# Reading a nanobody interface, swap by swap

The surface this nanobody covers is a mix of helix and loop, with acidic side chains around a patch of hydrophobic ones. It belongs to a DUF59 domain-containing protein from a Candidatus Woesearchaeota archaeon.

Target sequence: MISKKELIEIFEDVIDPEINIDIWTMGLIYDYKIEKDRVWIKMTFTTPTCPFGPELIEEIKSKVLNKGLEFCDIDITFEPPWKPSEDLKEMLGIVD

Starting nanobody: EVQLVESGGGVVQPGGSLRLSCVASRIDDTIRVVAWYRQTPGNQRDWLATILKNGNEFYADSVKGRFTVSRDNAKNTVYLQMNSLRPEDTALYYCRDIHDDYWGQGTLVTVSS

Backbone model:
């Protein structure tokens, strides 16, 4: 069974290749549930057409399964639409 | 959850340098994603720089080229190296884990002409 700390560390190691920021800091993880031999993850992307989406999903699954889990289920959603935090806007230079 | 403590502030002449340190208040807490801010009386805190767990660095335009954020994971410490200091850099400086809402007391930097 993976710990919450271990799962968050996996998310911090998964980097969005366009902006060079980890998916946990980006706020792409909306929810997760940890069970004995499985993890369920609810997450999003910055846009529905993210070209790196499949690679990011595969990287997350690989890292989770390498912890000895049998199953990693990832649900992609755009509800609510992704919105950058104020901290992220500062790092990216986004002006709304 | 992770409470960070700033140190290294002081009085320096314009053009001088200081290095600030940011450490966890509890020895068991691991420093992760740290941002530096500064604040003058009556104003909001201004973001200066962020360093990610993987070491990637981000800077506000106002300090880019003069300030450098770094981390030493073996010492569980983040630093802010401030060079070419100006009187307008006089402020109370804070470090914060961006995933937490904790704000320490800060460390005072005074740049006097």
């Amino acid at each position: 069974m993976i710990s919450k700390k271990e799962l968050i560390e996996i998310f911090e190691d998964v980097i969005d290749p366009e902006i060079n920021i980890d998916i946990w800091t980006m706020g792409l993880i909306y929810d997760y549930k940890i069970e004995k031999d499985r993890v369920w993850i609810k997450m999003t992307f910055t846009t529905p057409t993210c070209p790196f989406g499949p690679e990011l999903i595969e990287e997350i699954k690989s890292k989770v399964l390498n912890k000895g889990l049998e199953f990693c289920d990832i649900d992609i959603t755009f509800e609510p639409p992704w919105k950058p935090s104020e901290d992220l806007k500062e790092m990216l230079g986004i002006v709304d | 959850e992770v409470q960070l403590v700033e140190s290294g502030g002081g009085v320096v002449q314009p053009g001088g340098s200081l290095r600030l340190s940011c450490v966890a208040s509890r020895i068991d807490d691991t420093i992760r994603v740290v941002a530096w801010y500064r604040q003058t009386p009556g104003n909001q805190r201004d973001w200066l720089a962020t360093i990610l767990k993987n070491g990637n660095e981000f800077y506000a335009d106002s300090v880019k080229g003069r300030f450098t954020v770094s981390r030493d994971n073996a010492k569980n410490t983040v630093y802010l190296q401030m060079n070419s200091l100006r009187p307008e850099d006089t402020a109370l400086y804070y470090c914060r884990d961006i995933h937490d809402d904790y704000w320490g007391q800060g460390t005072l930097v005074t740049v006097s002409s």

All structures and effects here come from computation, and none has been measured in an experiment. Residues are numbered sequentially along each chain, without an antibody numbering scheme. Every swap is made in the binder, and each round is compared with the working design, the best one up to that point.

## Target Asp87 and the hydrophobic patch

Round 1. What does Arg96Phe do in CDR3?

Prediction: Predicted affinity falls. Arg96 forms a salt bridge with target Asp87, whereas Phe96 finds no lasting contact. An uncharged ring cannot pair with a carboxylate, which probably explains the loss. The starting sequence remains the working design.

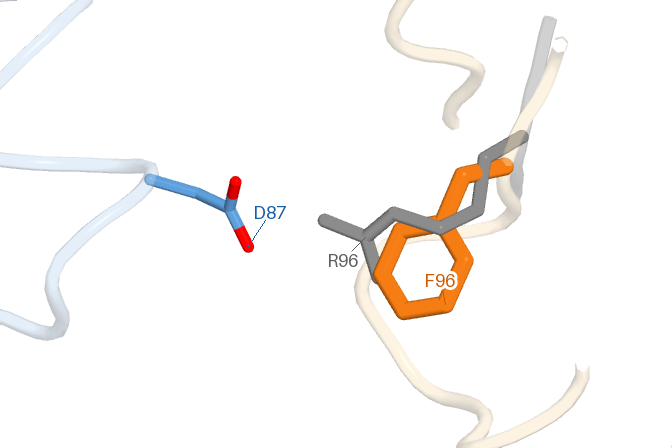
Arg96Phe beside target Asp87, with the old side chain in gray, the new one in orange and target residues in blue. Each close-up shows one of several predicted models, with close polar atoms joined by dashes; the text follows the consensus of the predictions, so the two can differ.

Round 2. How does the design respond to Phe58Ile + His99Pro, in CDR2 and CDR3?

Prediction: The modelled interface deteriorates sharply, and the pair is dropped. Phe58 rests against target Ile21 and Met91, and His99 against target Trp24 and Thr25, but the variant cannot be placed reliably. Isoleucine offers less surface and proline constrains the backbone, so either could be responsible.

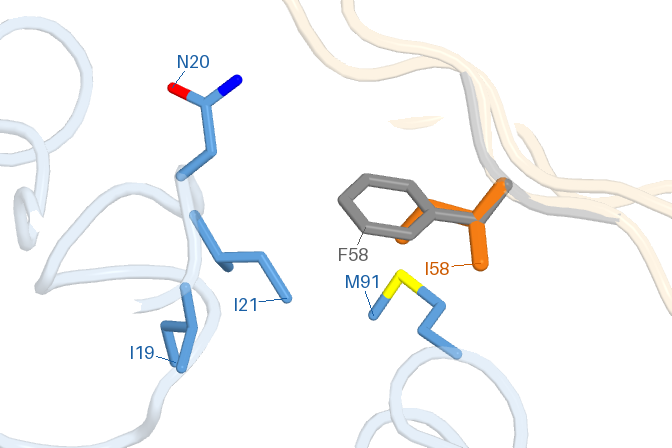
Phe58Ile near target Asn20, Ile21 and Met91, with the variant laid onto the earlier design's pose.

Round 3. What follows from Leu52Trp + Ile98Tyr, again in CDR2 and CDR3?

Prediction: Predicted affinity falls steeply, so neither swap is kept. Leu52 lies against target Ile21, and Ile98 against target Asp87. With both enlarged, no dependable binding pose emerges. Crowding is plausible, though it cannot be pinned on either ring.

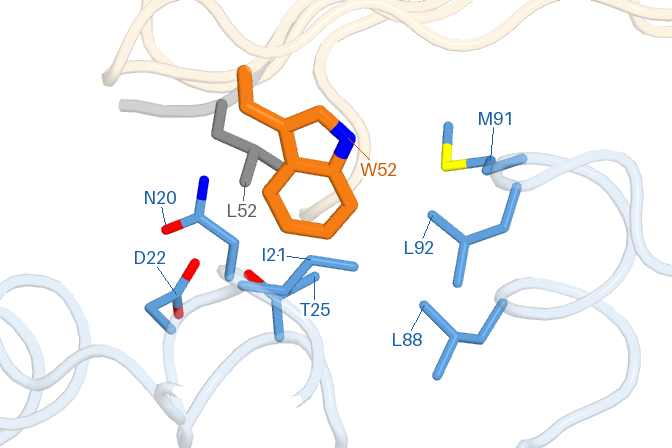
Leu52Trp among target Ile21, Asp22, Thr25 and Met91.

Round 4. What about Leu52Phe on its own?

Prediction: Predicted affinity is essentially unchanged. Phe52 keeps the contact with target Ile21 and also reaches target Thr25 and Met91. Meanwhile, binder Lys53 loses its packing against target Glu12, and binder Ile98 its packing against target Asp87. The ring seems to fit, with gains and losses cancelling. Leu52 stays.

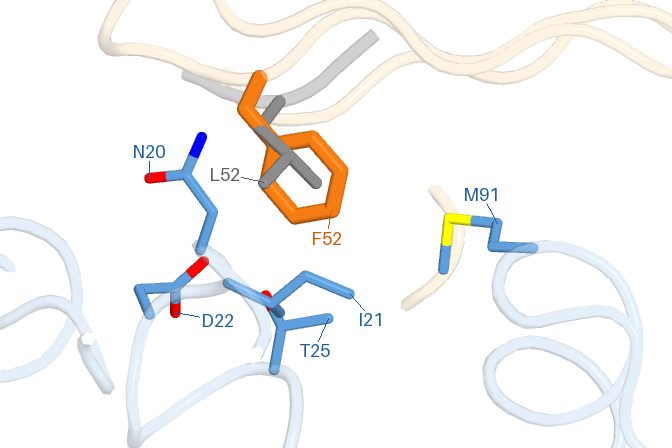
Leu52Phe with target Ile21, Thr25 and Met91.

## Target Glu12 and the neighbouring loop

Round 5. What is the effect of Asn54Met in CDR2?

Prediction: The modelled interface deteriorates. Asn54 only grazes target Ile15, while Met54 settles against both Ile15 and Asp13 of the target. The added contact does not explain the result, and Asn54 is retained.

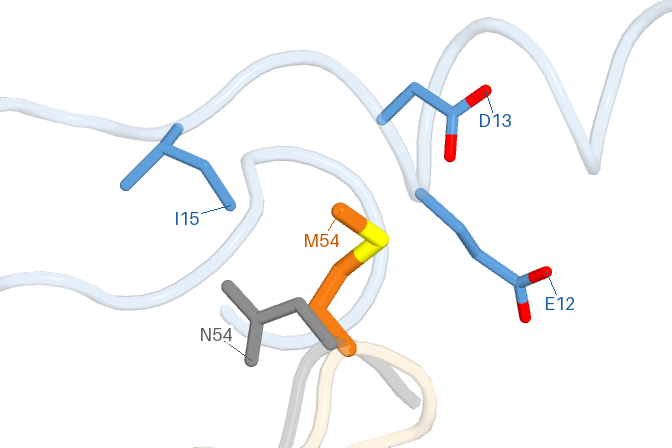
Asn54Met near target Glu12, Asp13 and Ile15.

Round 6. How does Arg32Glu in CDR1 fare?

Prediction: Predicted affinity falls, and the swap is discarded. Arg32 makes a salt bridge with target Glu12. Glu32 puts a negative charge beside that same carboxylate, probably turning attraction into repulsion.

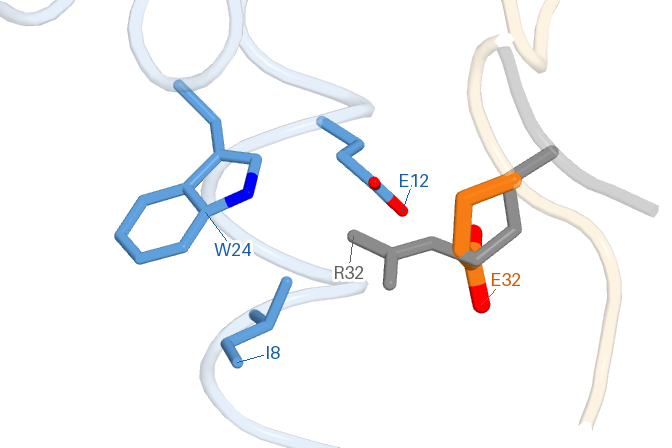
Arg32Glu with target Ile8, Glu12 and Trp24.

Round 7. What does Val33Ala, next along CDR1, do?

Prediction: The modelled interface improves, and Ala33 enters the working design. Valine and alanine both merely brush target Thr25, so the contacts offer no explanation. The smaller side chain may give neighbouring binder residues room to settle.

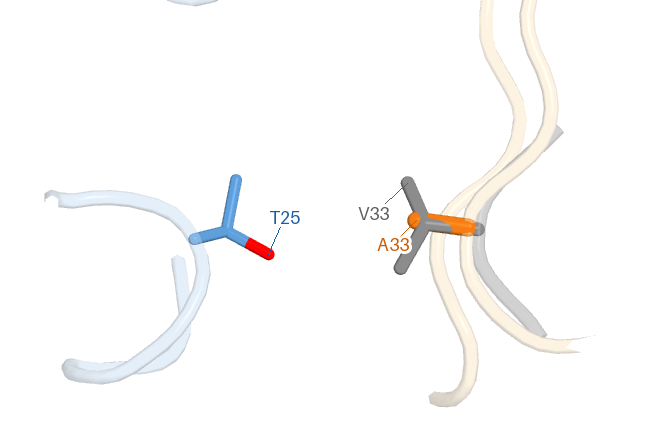
Val33Ala beside target Thr25.

Round 8. What comes of Arg32Lys + Phe58Thr?

Prediction: There is a large fall in predicted affinity, and both swaps are set aside. Arg32 pairs with target Glu12 and Phe58 covers target Ile21 and Met91, while the variant has no trustworthy pose. Lysine preserves the charge, whereas threonine gives up a broad hydrophobic face. That casts suspicion on position 58, as in round 2, but neither round isolates it.

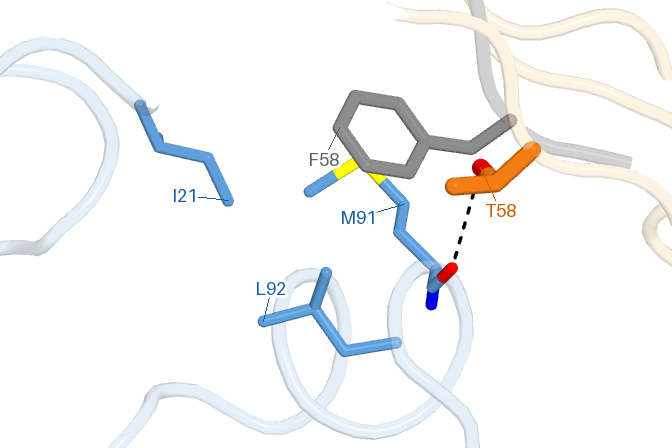
Phe58Thr near target Ile21, Met91 and Leu92.

Round 9. How does CDR2 take Lys53His + Asn54Leu?

Prediction: The modelled interface deteriorates greatly, leaving the working design as it was. Lys53 lies along target Glu12 and forms a salt bridge with it. Histidine, shorter and mostly neutral, only skims target Glu12 and Asp13. Leu54 replaces light contacts to target Ile15 and Asn20 with packing against target Asp13 and Ile15, much like Met54 in round 5. Both swaps may contribute to the decline.

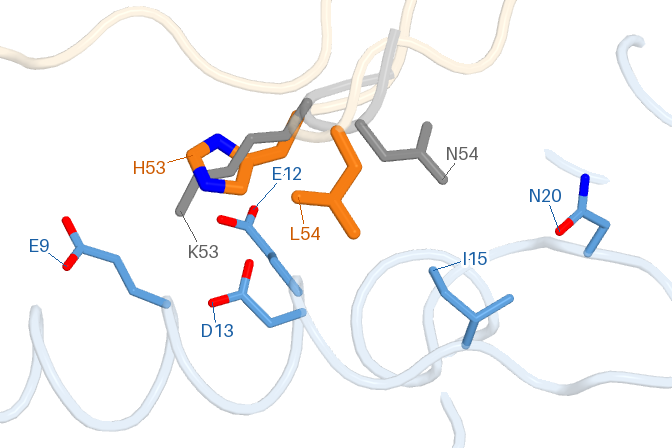
Lys53His + Asn54Leu near target Glu12, Asp13, Ile15 and Asn20.

Round 10. What happens with Arg32Tyr + Thr50Ile?

Prediction: Predicted affinity falls, and the pair is not kept. Tyr32 lies against target Ile8 and Glu12 but cannot make arginine's salt bridge. Ile50, in CDR2, contacts target Met91 as threonine does. Binder Trp47 and His99 gain hydrogen bonds to target Asp87 and Trp24 respectively, while binder Leu52 loses target Ile21 and His99 loses target Thr25. The missing charge pair is a likely factor, consistent with round 6, though Ile50 may matter too.

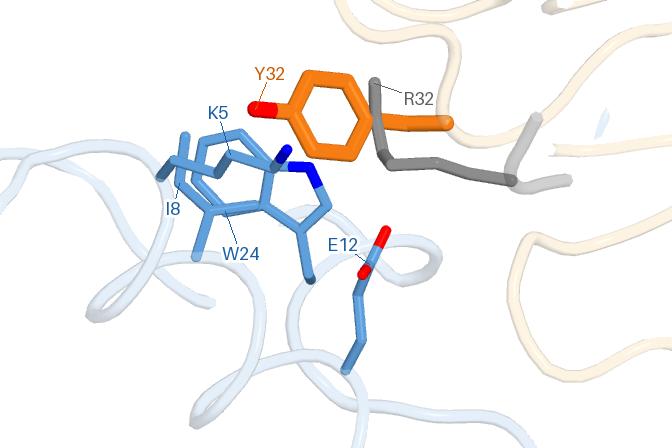
Arg32Tyr with target Lys5, Ile8, Glu12 and Trp24.

## Target Trp24, Thr25 and the CDR2 contacts

Round 11. What does His99Arg do in CDR3?

Prediction: The modelled interface deteriorates, so His99 stays. Histidine sits against target Trp24 and Thr25. Arginine gives up Thr25, keeps Trp24 and adds a hydrogen bond to that residue's backbone. Binder Arg32 also gains packing against target Ile8 and Glu12, and binder Ile98 against target Thr25. These mostly added contacts leave the decline unexplained.

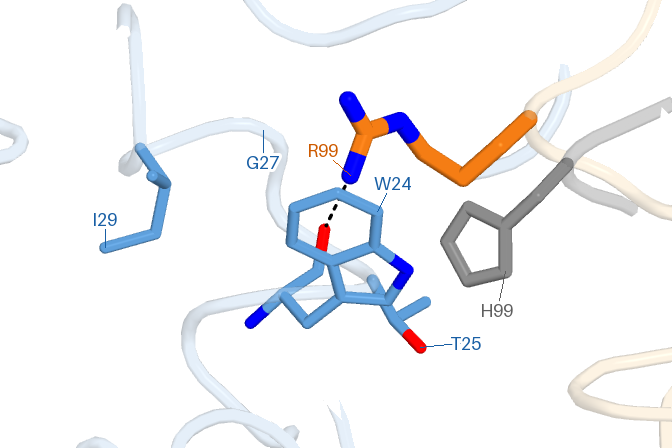
His99Arg near target Trp24, Thr25, Gly27 and Ile29.

Round 12. How does Lys53Arg + Glu57Thr in CDR2 compare?

Prediction: Predicted affinity holds about level, and the working design is unchanged. Arg53 keeps lysine's packing and salt bridge with target Glu12. It adds a salt bridge to target Asp13, along with packing and a backbone hydrogen bond at target Glu9. Position 57 has no persistent target contact with either side chain. Either positive residue appears to serve at 53, and the extra contacts bring no net gain in this pairing.

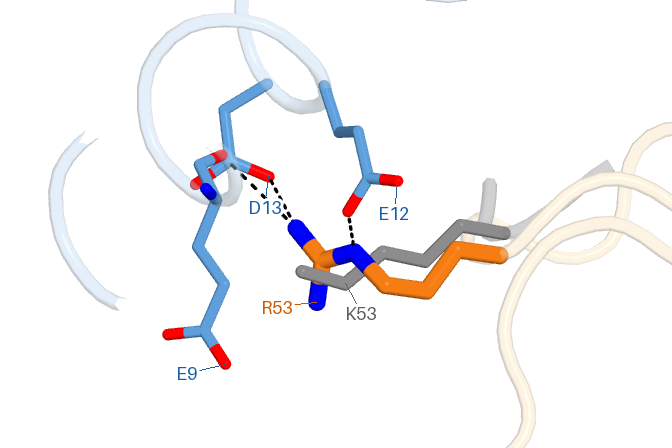
Lys53Arg with target Glu9, Glu12 and Asp13.

Round 13. What results from Ala33Val + Leu52Val?

Prediction: Predicted affinity falls a long way, and both swaps are dropped. Leu52 nestles against target Ile21 and Met91, whereas the shorter valine makes only glancing contact with target Asp22 and Met91. Val33 now presses against target Thr25, which alanine only brushes, and binder His99 loses that contact. Undoing round 7 probably costs something, and the size of the fall suggests that shortening position 52 costs more on top.

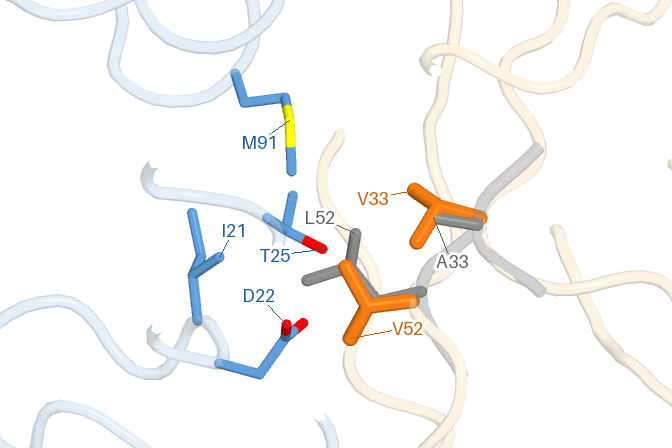
Ala33Val + Leu52Val among target Ile21, Asp22, Thr25 and Met91.

Round 14. What is the outcome of Thr50Ser + Leu52Ile in CDR2?

Prediction: The modelled interface deteriorates, so Thr50 and Leu52 remain. Ser50 still meets target Met91, but Ile52 holds only target Ile21, without leucine's reach to Met91. Binder Arg32 gains packing against target Glu12, while binder His99 loses target Thr25. Isoleucine branches close to the backbone, as valine does, and that shape may suit this patch poorly. Serine's share cannot be separated out.

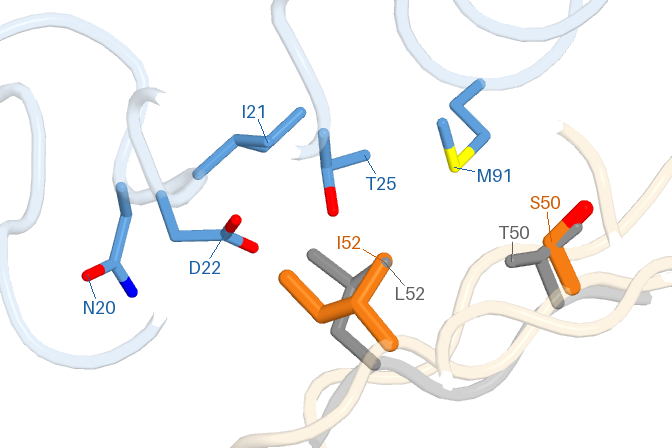
Thr50Ser + Leu52Ile near target Ile21, Thr25 and Met91.

## CDR3 and the target backbone

Round 15. What does Arg96Lys + His99Arg do in CDR3?

Prediction: Predicted affinity rises, and both swaps join the working design. Lys96 preserves the salt bridge with target Asp87 and also lies against it. Where histidine meets target Trp24 and Thr25, Arg99 contacts target Trp24 and Gly27 and forms hydrogen bonds to the backbone of target Trp24 and Ile29. Binder Arg32 gains target Ile8 and binder Ile98 gains target Thr25, while binder Asn56 loses its hydrogen bond to the backbone of target Asn20.

Only Lys96 distinguishes this variant from that of round 11. The slimmer lysine may let Arg99 sit more favorably, but it is never tested alone, so the two are best read as a pair.

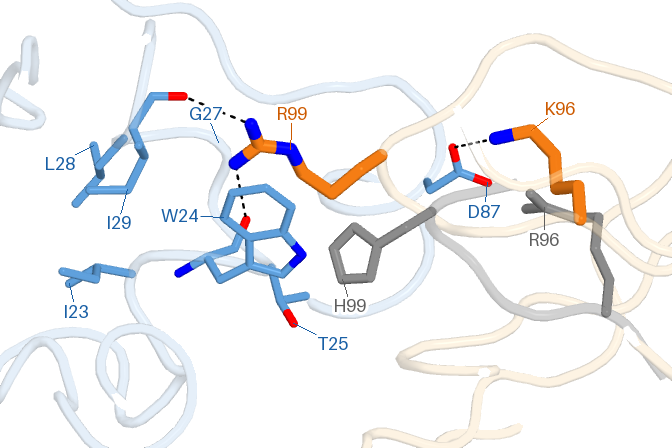
Arg96Lys + His99Arg with target Trp24, Gly27, Ile29 and Asp87.

Round 16. How does the design respond to Lys53Ile + Arg99Asp?

Prediction: The modelled interface deteriorates severely, and neither swap is carried forward. The variant has no reliable pose. Isoleucine cannot replace the salt bridge from Lys53 to target Glu12, and aspartate cannot donate the hydrogen bonds that Arg99 gives to the backbone of target Trp24 and Ile29. Both make the binder more negative against an acidic surface, so either could contribute.

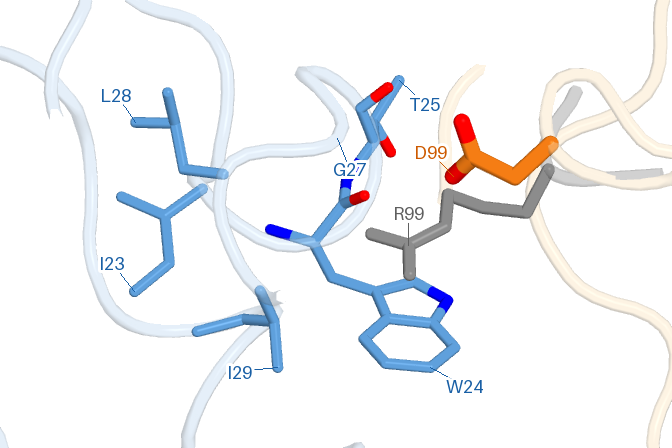
Arg99Asp near target Trp24, Gly27 and Ile29, with the variant laid onto the earlier design's pose.

Round 17. What follows from Asn56Arg + Asp100Tyr, in CDR2 and CDR3?

Prediction: Predicted affinity rises, and the pair is adopted. Neither Asn56 nor Asp100 has a stable target contact at this stage. Arg56 restores a hydrogen bond to the backbone of target Asn20, and Tyr100 lightly touches target Trp24. Both also make the binder less negative, which may suit this surface. Their separate contributions are unknown.

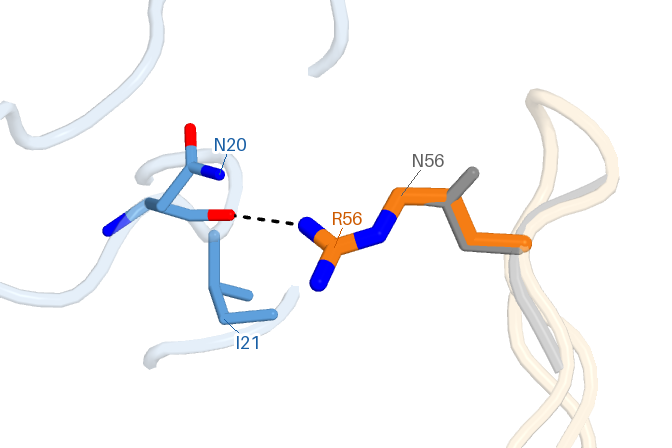
Asn56Arg beside target Asn20 and Ile21.

## The whole interface

The best design overall is that of round 17, carrying Val33Ala + Asn56Arg + Arg96Lys + His99Arg + Asp100Tyr. Its modelled interface is greatly improved over the start and is predicted with confidence.

Final nanobody: EVQLVESGGGVVQPGGSLRLSCVASRIDDTIRAVAWYRQTPGNQRDWLATILKNGREFYADSVKGRFTVSRDNAKNTVYLQMNSLRPEDTALYYCKDIRYDYWGQGTLVTVSS

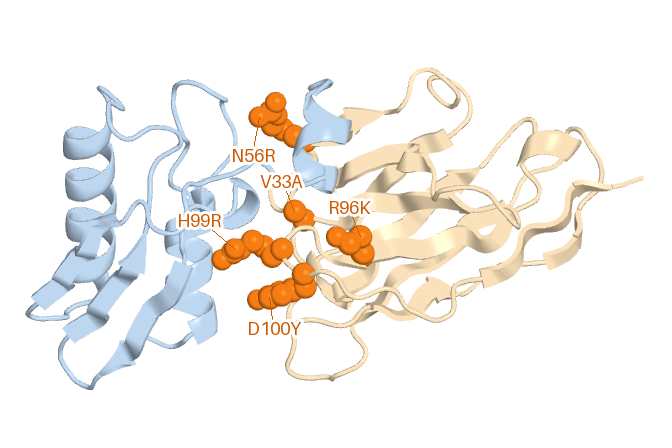
The whole final complex, with the target in pale blue, the binder in pale orange and the side chains that differ from the start as orange spheres.

The predictions favor positive side chains facing the target's acids: Arg32 and lysine or arginine at 53 for target Glu12, and Lys96 for target Asp87. They also favor long hydrogen bond donors reaching the target's backbone. These are Arg99 at target Trp24 and Ile29, when paired with Lys96, and Arg56 at target Asn20, tested only with Tyr100.

Target Met91 is covered by binder Trp47, Thr50, Leu52 and Phe58, with phenylalanine an even trade at 52. Binder Ile98 spans target Thr25 and Asp87, and framework Tyr37 forms a hydrogen bond to the latter. Trp47 and Tyr37 are never varied. At binder position 33, alanine is preferred to valine.

The predictions argue against removing or reversing the positive charges, and against hydrophobic replacements for binder Asn54. On evidence from paired swaps only, they also disfavor shrinking Phe58, placing valine or isoleucine at 52, and enlarging 52 and 98 together.